Biochemist: The target is a bacterial NADAR family protein: MQEVYYFQAQKFVGTPHADQIRQVKTPKDAARMGRERSRPLRPDWEQVKDDIMRKAVLRKFETHADIREELLSTGDELIVENAPGDYYWGCGADGSGKNMLGQILVEVREIVRLSNQQ
The starting nanobody, numbered sequentially along its chain, is: EVQLVESGGGLVQAGGSLRLSCAASGRINNIAYIGWFRQAPGKERTFVARISWRVGRTYYADSVKGRFTISRDNAKNTVYLQMNSLKPEDTAIYYCAADDLTSLFDEYYYWGQGTQVTVSS

Predicted structure:
């Protein structure tokens, strides 16, 4: 199961929409459904969204050894999500976004690096 | 967003060679893999080869091992598929595809438009 299904369904946990997201055939459809604004988000979404993203990202790099090697090969570089329309997870069109996904990737890189040294 | 453009397809006799190119542009710093897939008429798209972007590790489908070689030119942000000893069963549309570090997908997210390879007997 791809982590996008997990992330998008968590927005609507406890509702039929979360189940519908988990059941769609493609990850792109899951992402589209998760961005639908006609449905209310879980009440605590703004408080938990970073932790939920971190869990999804960590699972990806814990599960797939070869992409884990690619993450570690970035060394200590800043990782930037250059999403022009996303000023929270990415840097937005003008680079002013928070880049929270990039920051989470840097955190996960360190977690994975320490796990590999043991 | 990553854009991929394939080139180098064409008509070739069995036993011949072709070199495919996949030029990557846009936000390429986060690329983790570029690979090649192919689709013959009426069949499902199948994996051919991939190369990891930074580490350079290569993987091949059994049907092409020893005949095809995937490589990367870092200066040109281009991935090549050298196809030798071509057979009629290699006839297909060849697609370049990429996955990146920031994607939550387990599979290749970005795809080119494809380039036709036809191997005549």
């Amino acid at each position: 199961m791809q982590e996008v299904y997990y992330f998008q369904a968590q927005k609507f946990v406890g509702t039929p929409h979360a189940d519908q997201i988990r059941q769609v055939k493609t990850p792109k459809d899951a992402a589209r459904m998760g961005r639908e604004r006609s449905r209310p988000l879980r009440p605590d979404w703004e408080q938990v969204k970073d932790d939920i993203m971190r869990k999804a990202v960590l699972r990806k790099f814990e599960t797939h050894a070869d992409i884990r090697e690619e993450l570690l090969s970035t060394g200590d570089e800043l990782i930037v999500e250059n999403a022009p329309g996303d000023y929270y997870w990415g840097c937005g069109a003008d680079g002013s976004g928070k880049n929270m996904l990039g920051q989470i990737l840097v955190e996960v890189r360190e977690i994975v690096r320490l796990s590999n040294q043991q | 967003e990553v854009q991929l453009v394939e080139s180098g397809g064409g008509l070739v006799q069995a036993g011949g060679s072709l070199r495919l190119s996949c030029a990557a542009s846009g936000r390429i710093n986060n690329i983790a893999y570029i690979g090649w897939f192919r689709q013959a008429p009426g069949k499902e798209r199948t994996f051919v080869a991939r190369i990891s972007w930074r580490v350079g590790r290569t993987y091949y489908a059994d049907s092409v091992k020893g005949r095809f070689t995937i490589s990367r030119d870092n200066a040109k942000n281009t991935v090549y598929l050298q196809m030798n000893s071509l057979k009629p069963e290699d006839t297909a549309i060849y697609y370049c595809a990429a996955d990146d570090l920031t994607s939550l997908f387990d599979e290749y997210y970005y795809w080119g438009q494809g380039t036709q390879v036809t191997v005549s007997s």

Structural biologist: Every structure and binding effect here is computed, and none is measured.

Biochemist: What does L101V do in the binder's CDR3?

Structural biologist: It causes a large predicted loss. The leucine nestles against target F61, E70 and L71, while its backbone hydrogen-bonds to K60. The mutant has no reliable pose, perhaps because the shorter valine cannot fill that site.

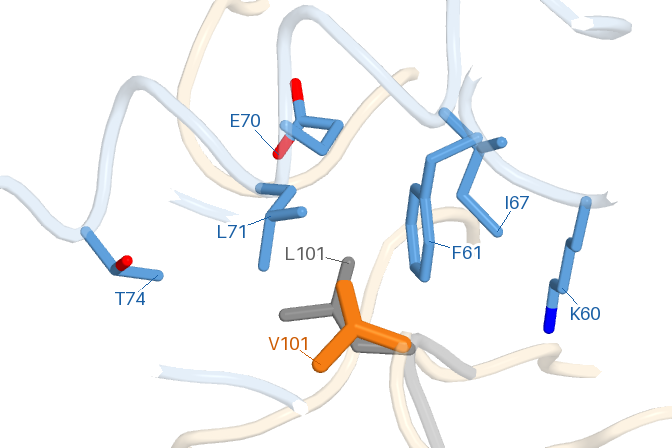
Binder substitution L101V near target K60, F61, E70 and L71, with the old side chain gray, the new one orange and target residues blue. Throughout, dashed lines are the polar contacts of just the one model drawn; the text follows the consensus of the predictions, so the two can differ.

Biochemist: And S52N in CDR2, with L101Y and F105M in CDR3?

Structural biologist: Another large predicted loss. Binder S52 normally hydrogen-bonds to target E70, and binder F105 rests on target V4 and P27. With those and the leucine replaced, no convincing complex emerges, and no single substitution can be blamed.

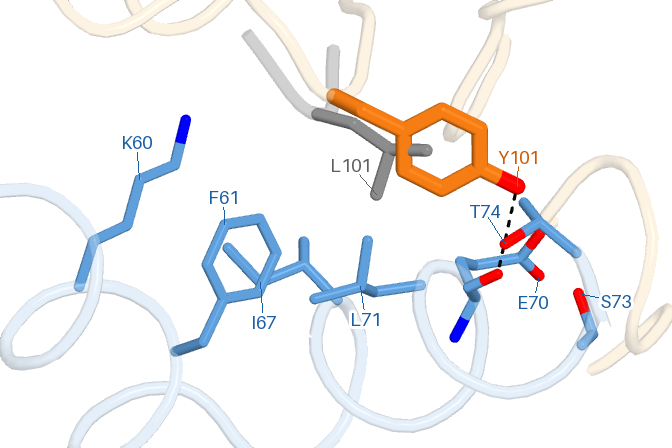
L101Y near target F61, E70 and L71.

Biochemist: What about Y33F, Y59F and D100R, one in each CDR?

Structural biologist: Together they give a predicted gain and become the best design so far. F33 still lies against target D66 and I67, without the tyrosine's hydrogen bonds, and position 59 gives up a marginal contact with D66. R100 trades a backbone hydrogen bond to target K60 for a salt bridge with E81. That charge pairing plausibly helps, but its effect isn't isolated.

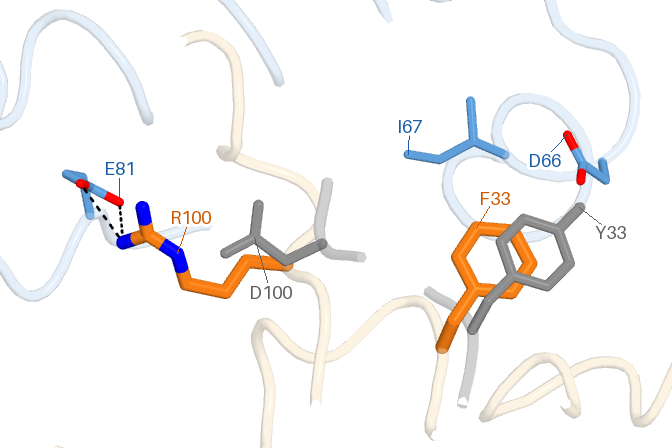
Y33F and D100R with target D66, I67 and E81.

Biochemist: Suppose we add A32Y in CDR1, plus D106E and E107M in CDR3?

Structural biologist: The predicted loss is large. Binder A32 sits against target I67, binder E107 touches target M1, and binder D106 has no stable partner. Tyrosine might crowd the alanine's place, but the mutant cannot be positioned reliably enough to tell.

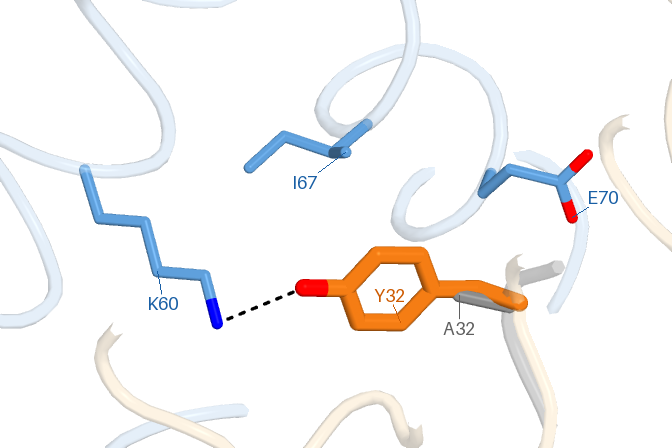
A32Y near target K60, I67 and E70.

Biochemist: How does R57S in CDR2 fare?

Structural biologist: The prediction is essentially unchanged, so arginine stays. Its salt bridge with target E69 disappears and serine only grazes D66, suggesting that the bridge contributes little.

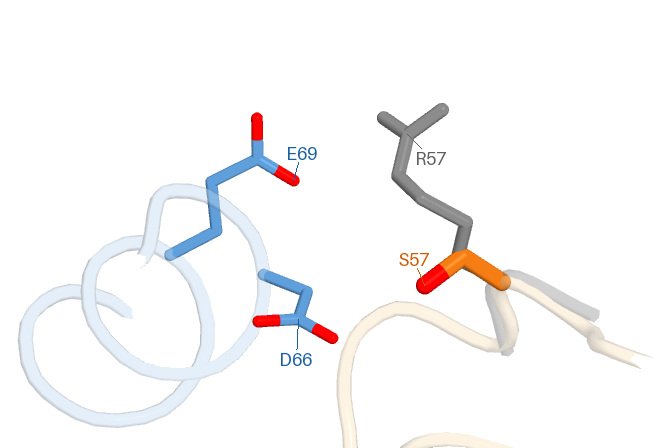
R57S with target D66 and E69.

Biochemist: And reversing the charge, with R57D?

Structural biologist: Again there is no clear predicted change, and it isn't kept. Aspartate puts a negative charge near target E69, while binder R54 gains a salt bridge with target E70. That may compensate, or position 57 may simply be tolerant.

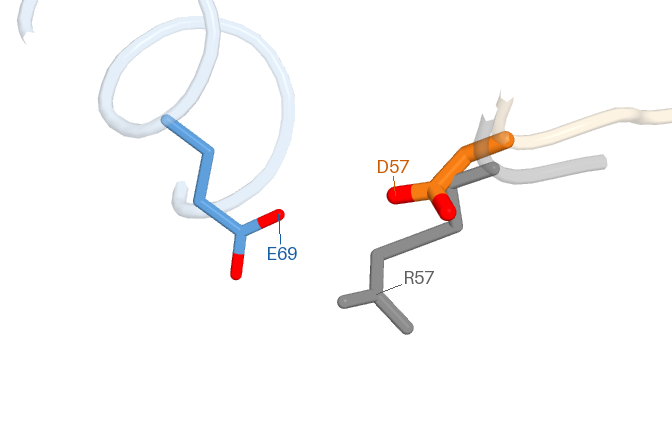
R57D beside target E69.

Biochemist: What happens with L104T in CDR3?

Structural biologist: It comes out about even in the predictions, so leucine remains. Leucine lies against target E3 and M53, whereas threonine leans on target L101. The new contact may make up for the old ones.

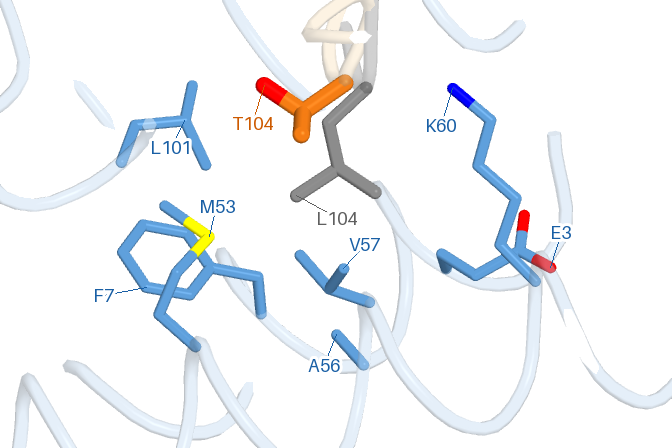
L104T among target E3, M53 and L101.

Biochemist: What about R54H in CDR2?

Structural biologist: That brings a predicted loss. Histidine keeps the backbone hydrogen bond to target E70 and the packing on S73 and T74, and even adds contact with E70. But the salt bridge to target E77 goes, which suggests that arginine's reach and positive charge matter here.

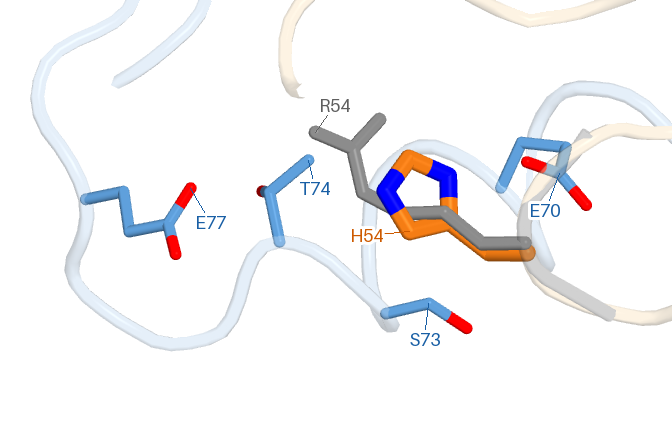
R54H with target E70, S73, T74 and E77.

Biochemist: And S52G, in the same loop?

Structural biologist: A predicted gain, and it joins the best design so far. Serine hydrogen-bonds to and presses against target E70, which glycine hardly reaches. Lost contacts don't explain a gain, though glycine may let the loop settle more comfortably around that glutamate.

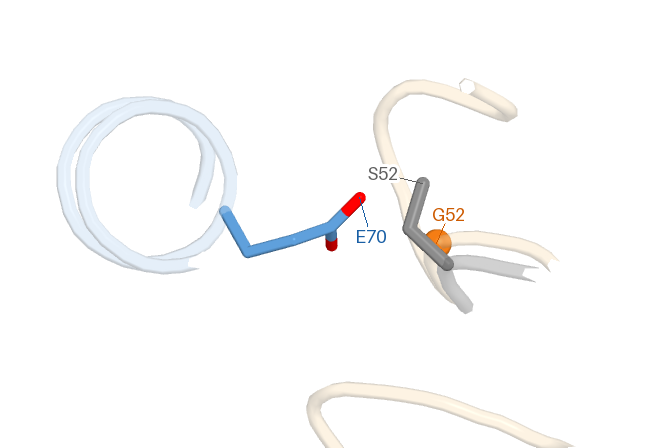
S52G beside target E70.

Biochemist: What does L104S do on that background?

Structural biologist: It produces a large predicted loss. Leucine's packing on target E3 and M53 gives way to faint contacts with V4, M53 and V57. Since threonine was tolerated earlier, the position probably needs some nonpolar bulk, which threonine's methyl group supplies and serine lacks.

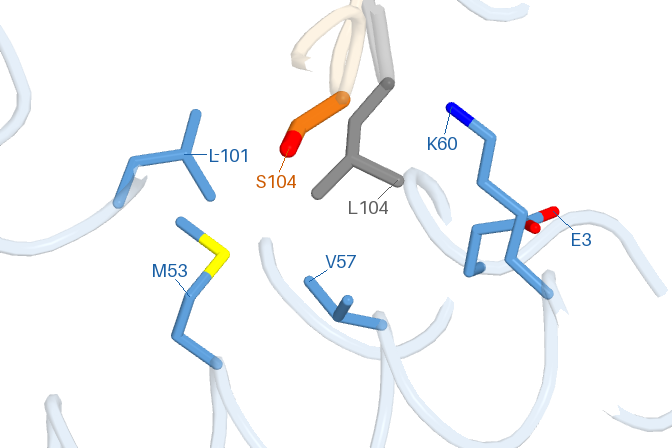
L104S near target E3, M53 and V57.

Biochemist: And next door, F105D?

Structural biologist: This mutant shows a predicted gain and becomes the best design so far. Phenylalanine contacts target V4 and F7, while aspartate contacts V4 and A31. No new salt bridge appears, so the reason is unclear, but an aromatic ring seems unnecessary here.

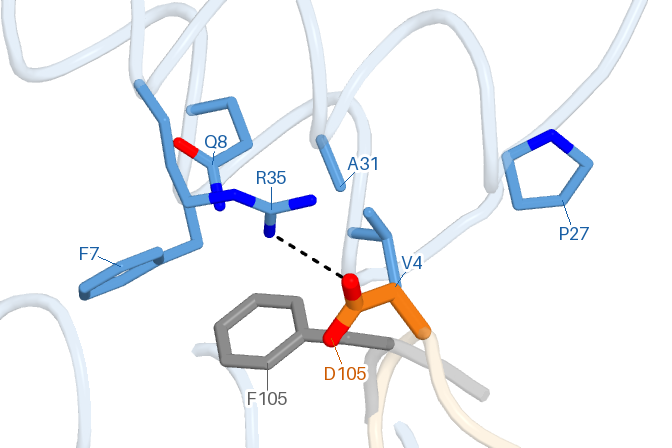
F105D near target V4, F7, A31 and R35.

Biochemist: How about S103W, also in CDR3?

Structural biologist: A large loss is predicted. Tryptophan preserves serine's backbone hydrogen bond to target K60, hydrogen-bonds to E81, and packs against target E81 and L101. The added contacts don't account for the result, although so large a ring might strain the loop.

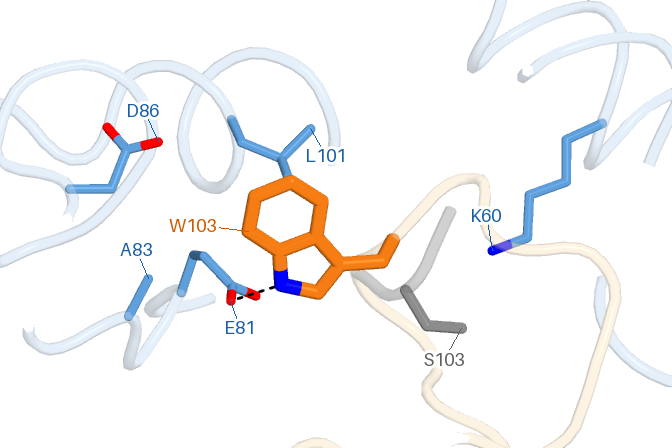
S103W with target K60, E81 and L101.

Biochemist: What if T102L, L104Q and D105F come together in that loop?

Structural biologist: They add up to a large predicted loss. Position 102 keeps its packing on target L101 and L105 but loses threonine's hydrogen bond to E81. Residue 104 moves from target M53 to W89, and the restored phenylalanine meets target F7 and M53. Backbone hydrogen bonds also vanish, from binder L101 and S103 to target K60 and from binder W53 to target E70. The loop seems to shift, with no one substitution clearly responsible.

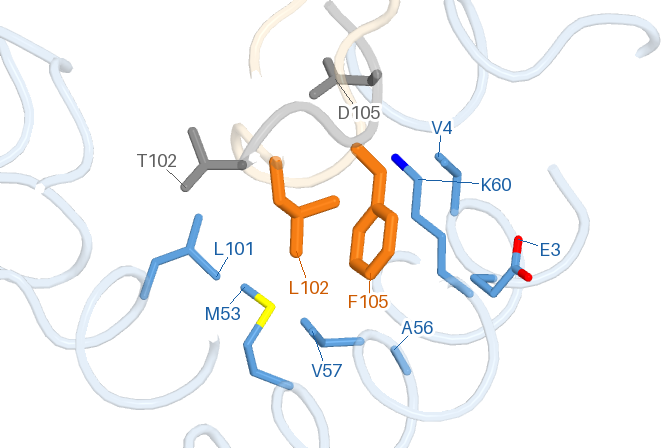
T102L and D105F near target V4, M53, V57, K60 and L101.

Biochemist: And T102W alone?

Structural biologist: Here too the predicted loss is large. Tryptophan spreads across target E3, M53, A56, V57 and K60, but the hydrogen bond to E81 is gone. Binder S103 loses its bond to target K60, and binder L104 leaves target M53. I infer that a small polar residue fits here, while a bulky one displaces its neighbours.

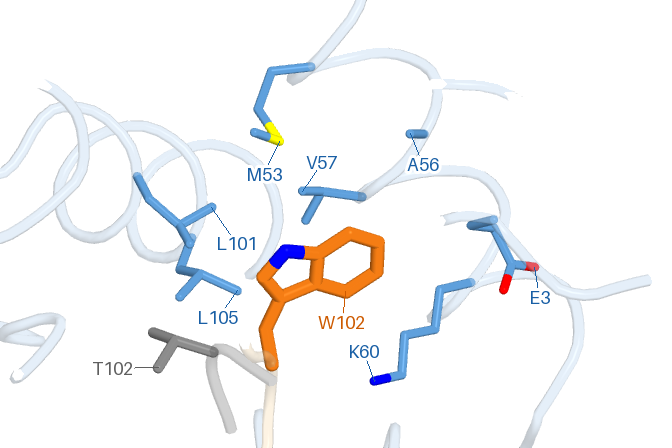
T102W among target M53, V57, K60, L101 and L105.

Biochemist: What about N29G and F33Y in CDR1, with L101N in CDR3?

Structural biologist: The result is a large predicted loss, with no dependable pose. Binder N29 only brushed target E77, and the starting design accommodated Y33. That makes a polar asparagine in place of the leucine against target E70 and L71 my main suspect, though it isn't tested alone.

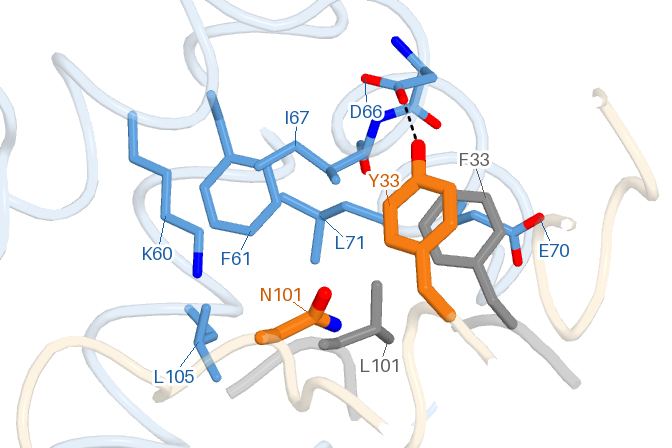
L101N and F33Y near target D66, I67, E70 and L71.

Biochemist: And A32Y and F33P in CDR1, with Y110M in CDR3?

Structural biologist: That combination also suffers a large predicted loss and yields no trustworthy complex. Binder A32 and F33 both cover target I67, whereas binder Y110 scarcely meets target N82. Proline removes the ring and constrains the backbone, so it could disturb that patch, as could the bulky tyrosine.

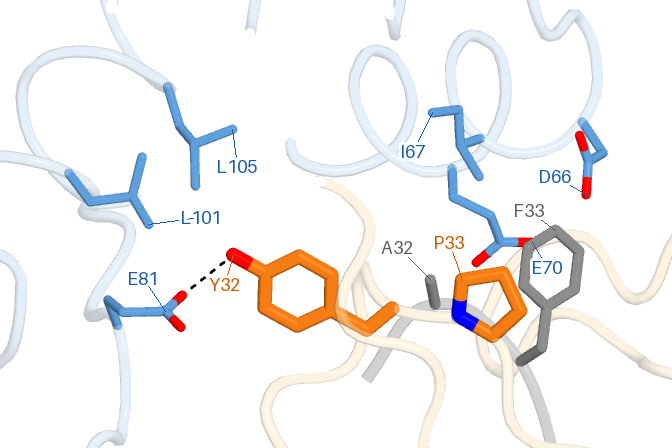
F33P and A32Y near target D66, I67 and E70.

Biochemist: What does I28T do in CDR1?

Structural biologist: It is neutral in the predictions and isn't carried forward. Neither side chain makes lasting contact with the target. Hydrogen bonds appear elsewhere, from binder L104 to target E3 and binder D106 to target Q2, without evident benefit.

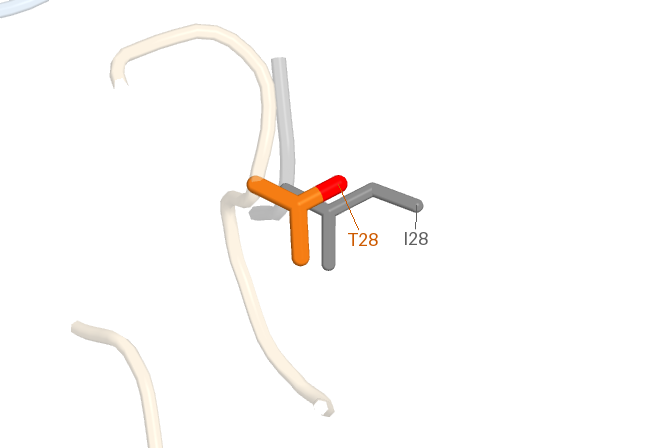
I28T, with no target residue close enough to draw.

Biochemist: And R57S, now that G52 and D105 are in place?

Structural biologist: Once more there is no appreciable predicted change, and arginine stays. Serine gives up the packing and salt bridge with target E69 for a glancing contact with D66, so that bridge again looks dispensable.

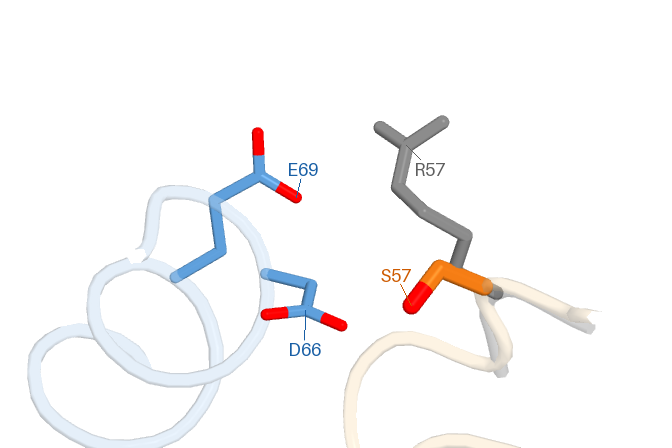
R57S near target D66 and E69.

Biochemist: Which design is best overall?

Structural biologist: The one carrying Y33F, S52G, Y59F, D100R and F105D. It shows a large predicted gain over the start, and its interface is modelled with confidence. Its sequence is: EVQLVESGGGLVQAGGSLRLSCAASGRINNIAFIGWFRQAPGKERTFVARIGWRVGRTFYADSVKGRFTISRDNAKNTVYLQMNSLKPEDTAIYYCAADRLTSLDDEYYYWGQGTQVTVSS

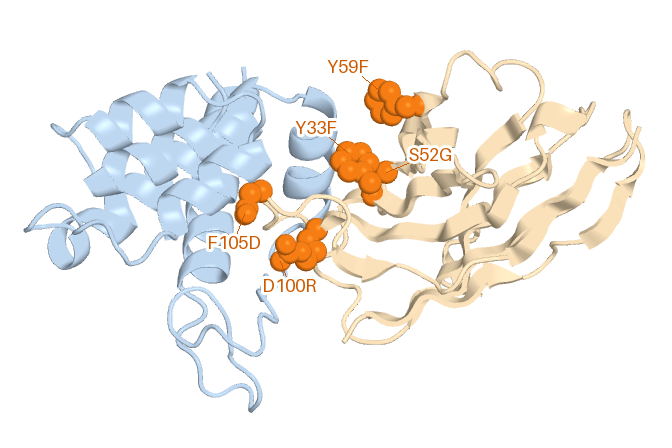
The final complex, with the target pale blue, the binder pale orange and side chains that differ from the start as orange spheres.

Biochemist: So what does this target want from a binder?

Structural biologist: The predictions favor a closely fitted CDR3. That means leucine at 101 against target E70 and L71, threonine at 102 bonding to target E81, and a small serine at 103, with the backbones of 101 and 103 holding target K60. Position 104 appears to need some nonpolar bulk, and 105 does better with aspartate than phenylalanine.

Along the target's acidic surface, they favor arginine at binder 54 for target E77 and glycine at 52 beside target E70. Arginine at 100, paired with target E81, and phenylalanine at 33, covering target I67 alongside binder A32, are supported only as part of a combination. Binder positions 28 and 57 look tolerant.

The substitutions to avoid are valine at 101, tryptophan at 102 or 103, serine at 104 and histidine at 54. Extra contacts alone are a poor guide, since both tryptophans touch more of the target and are predicted to bind much more weakly.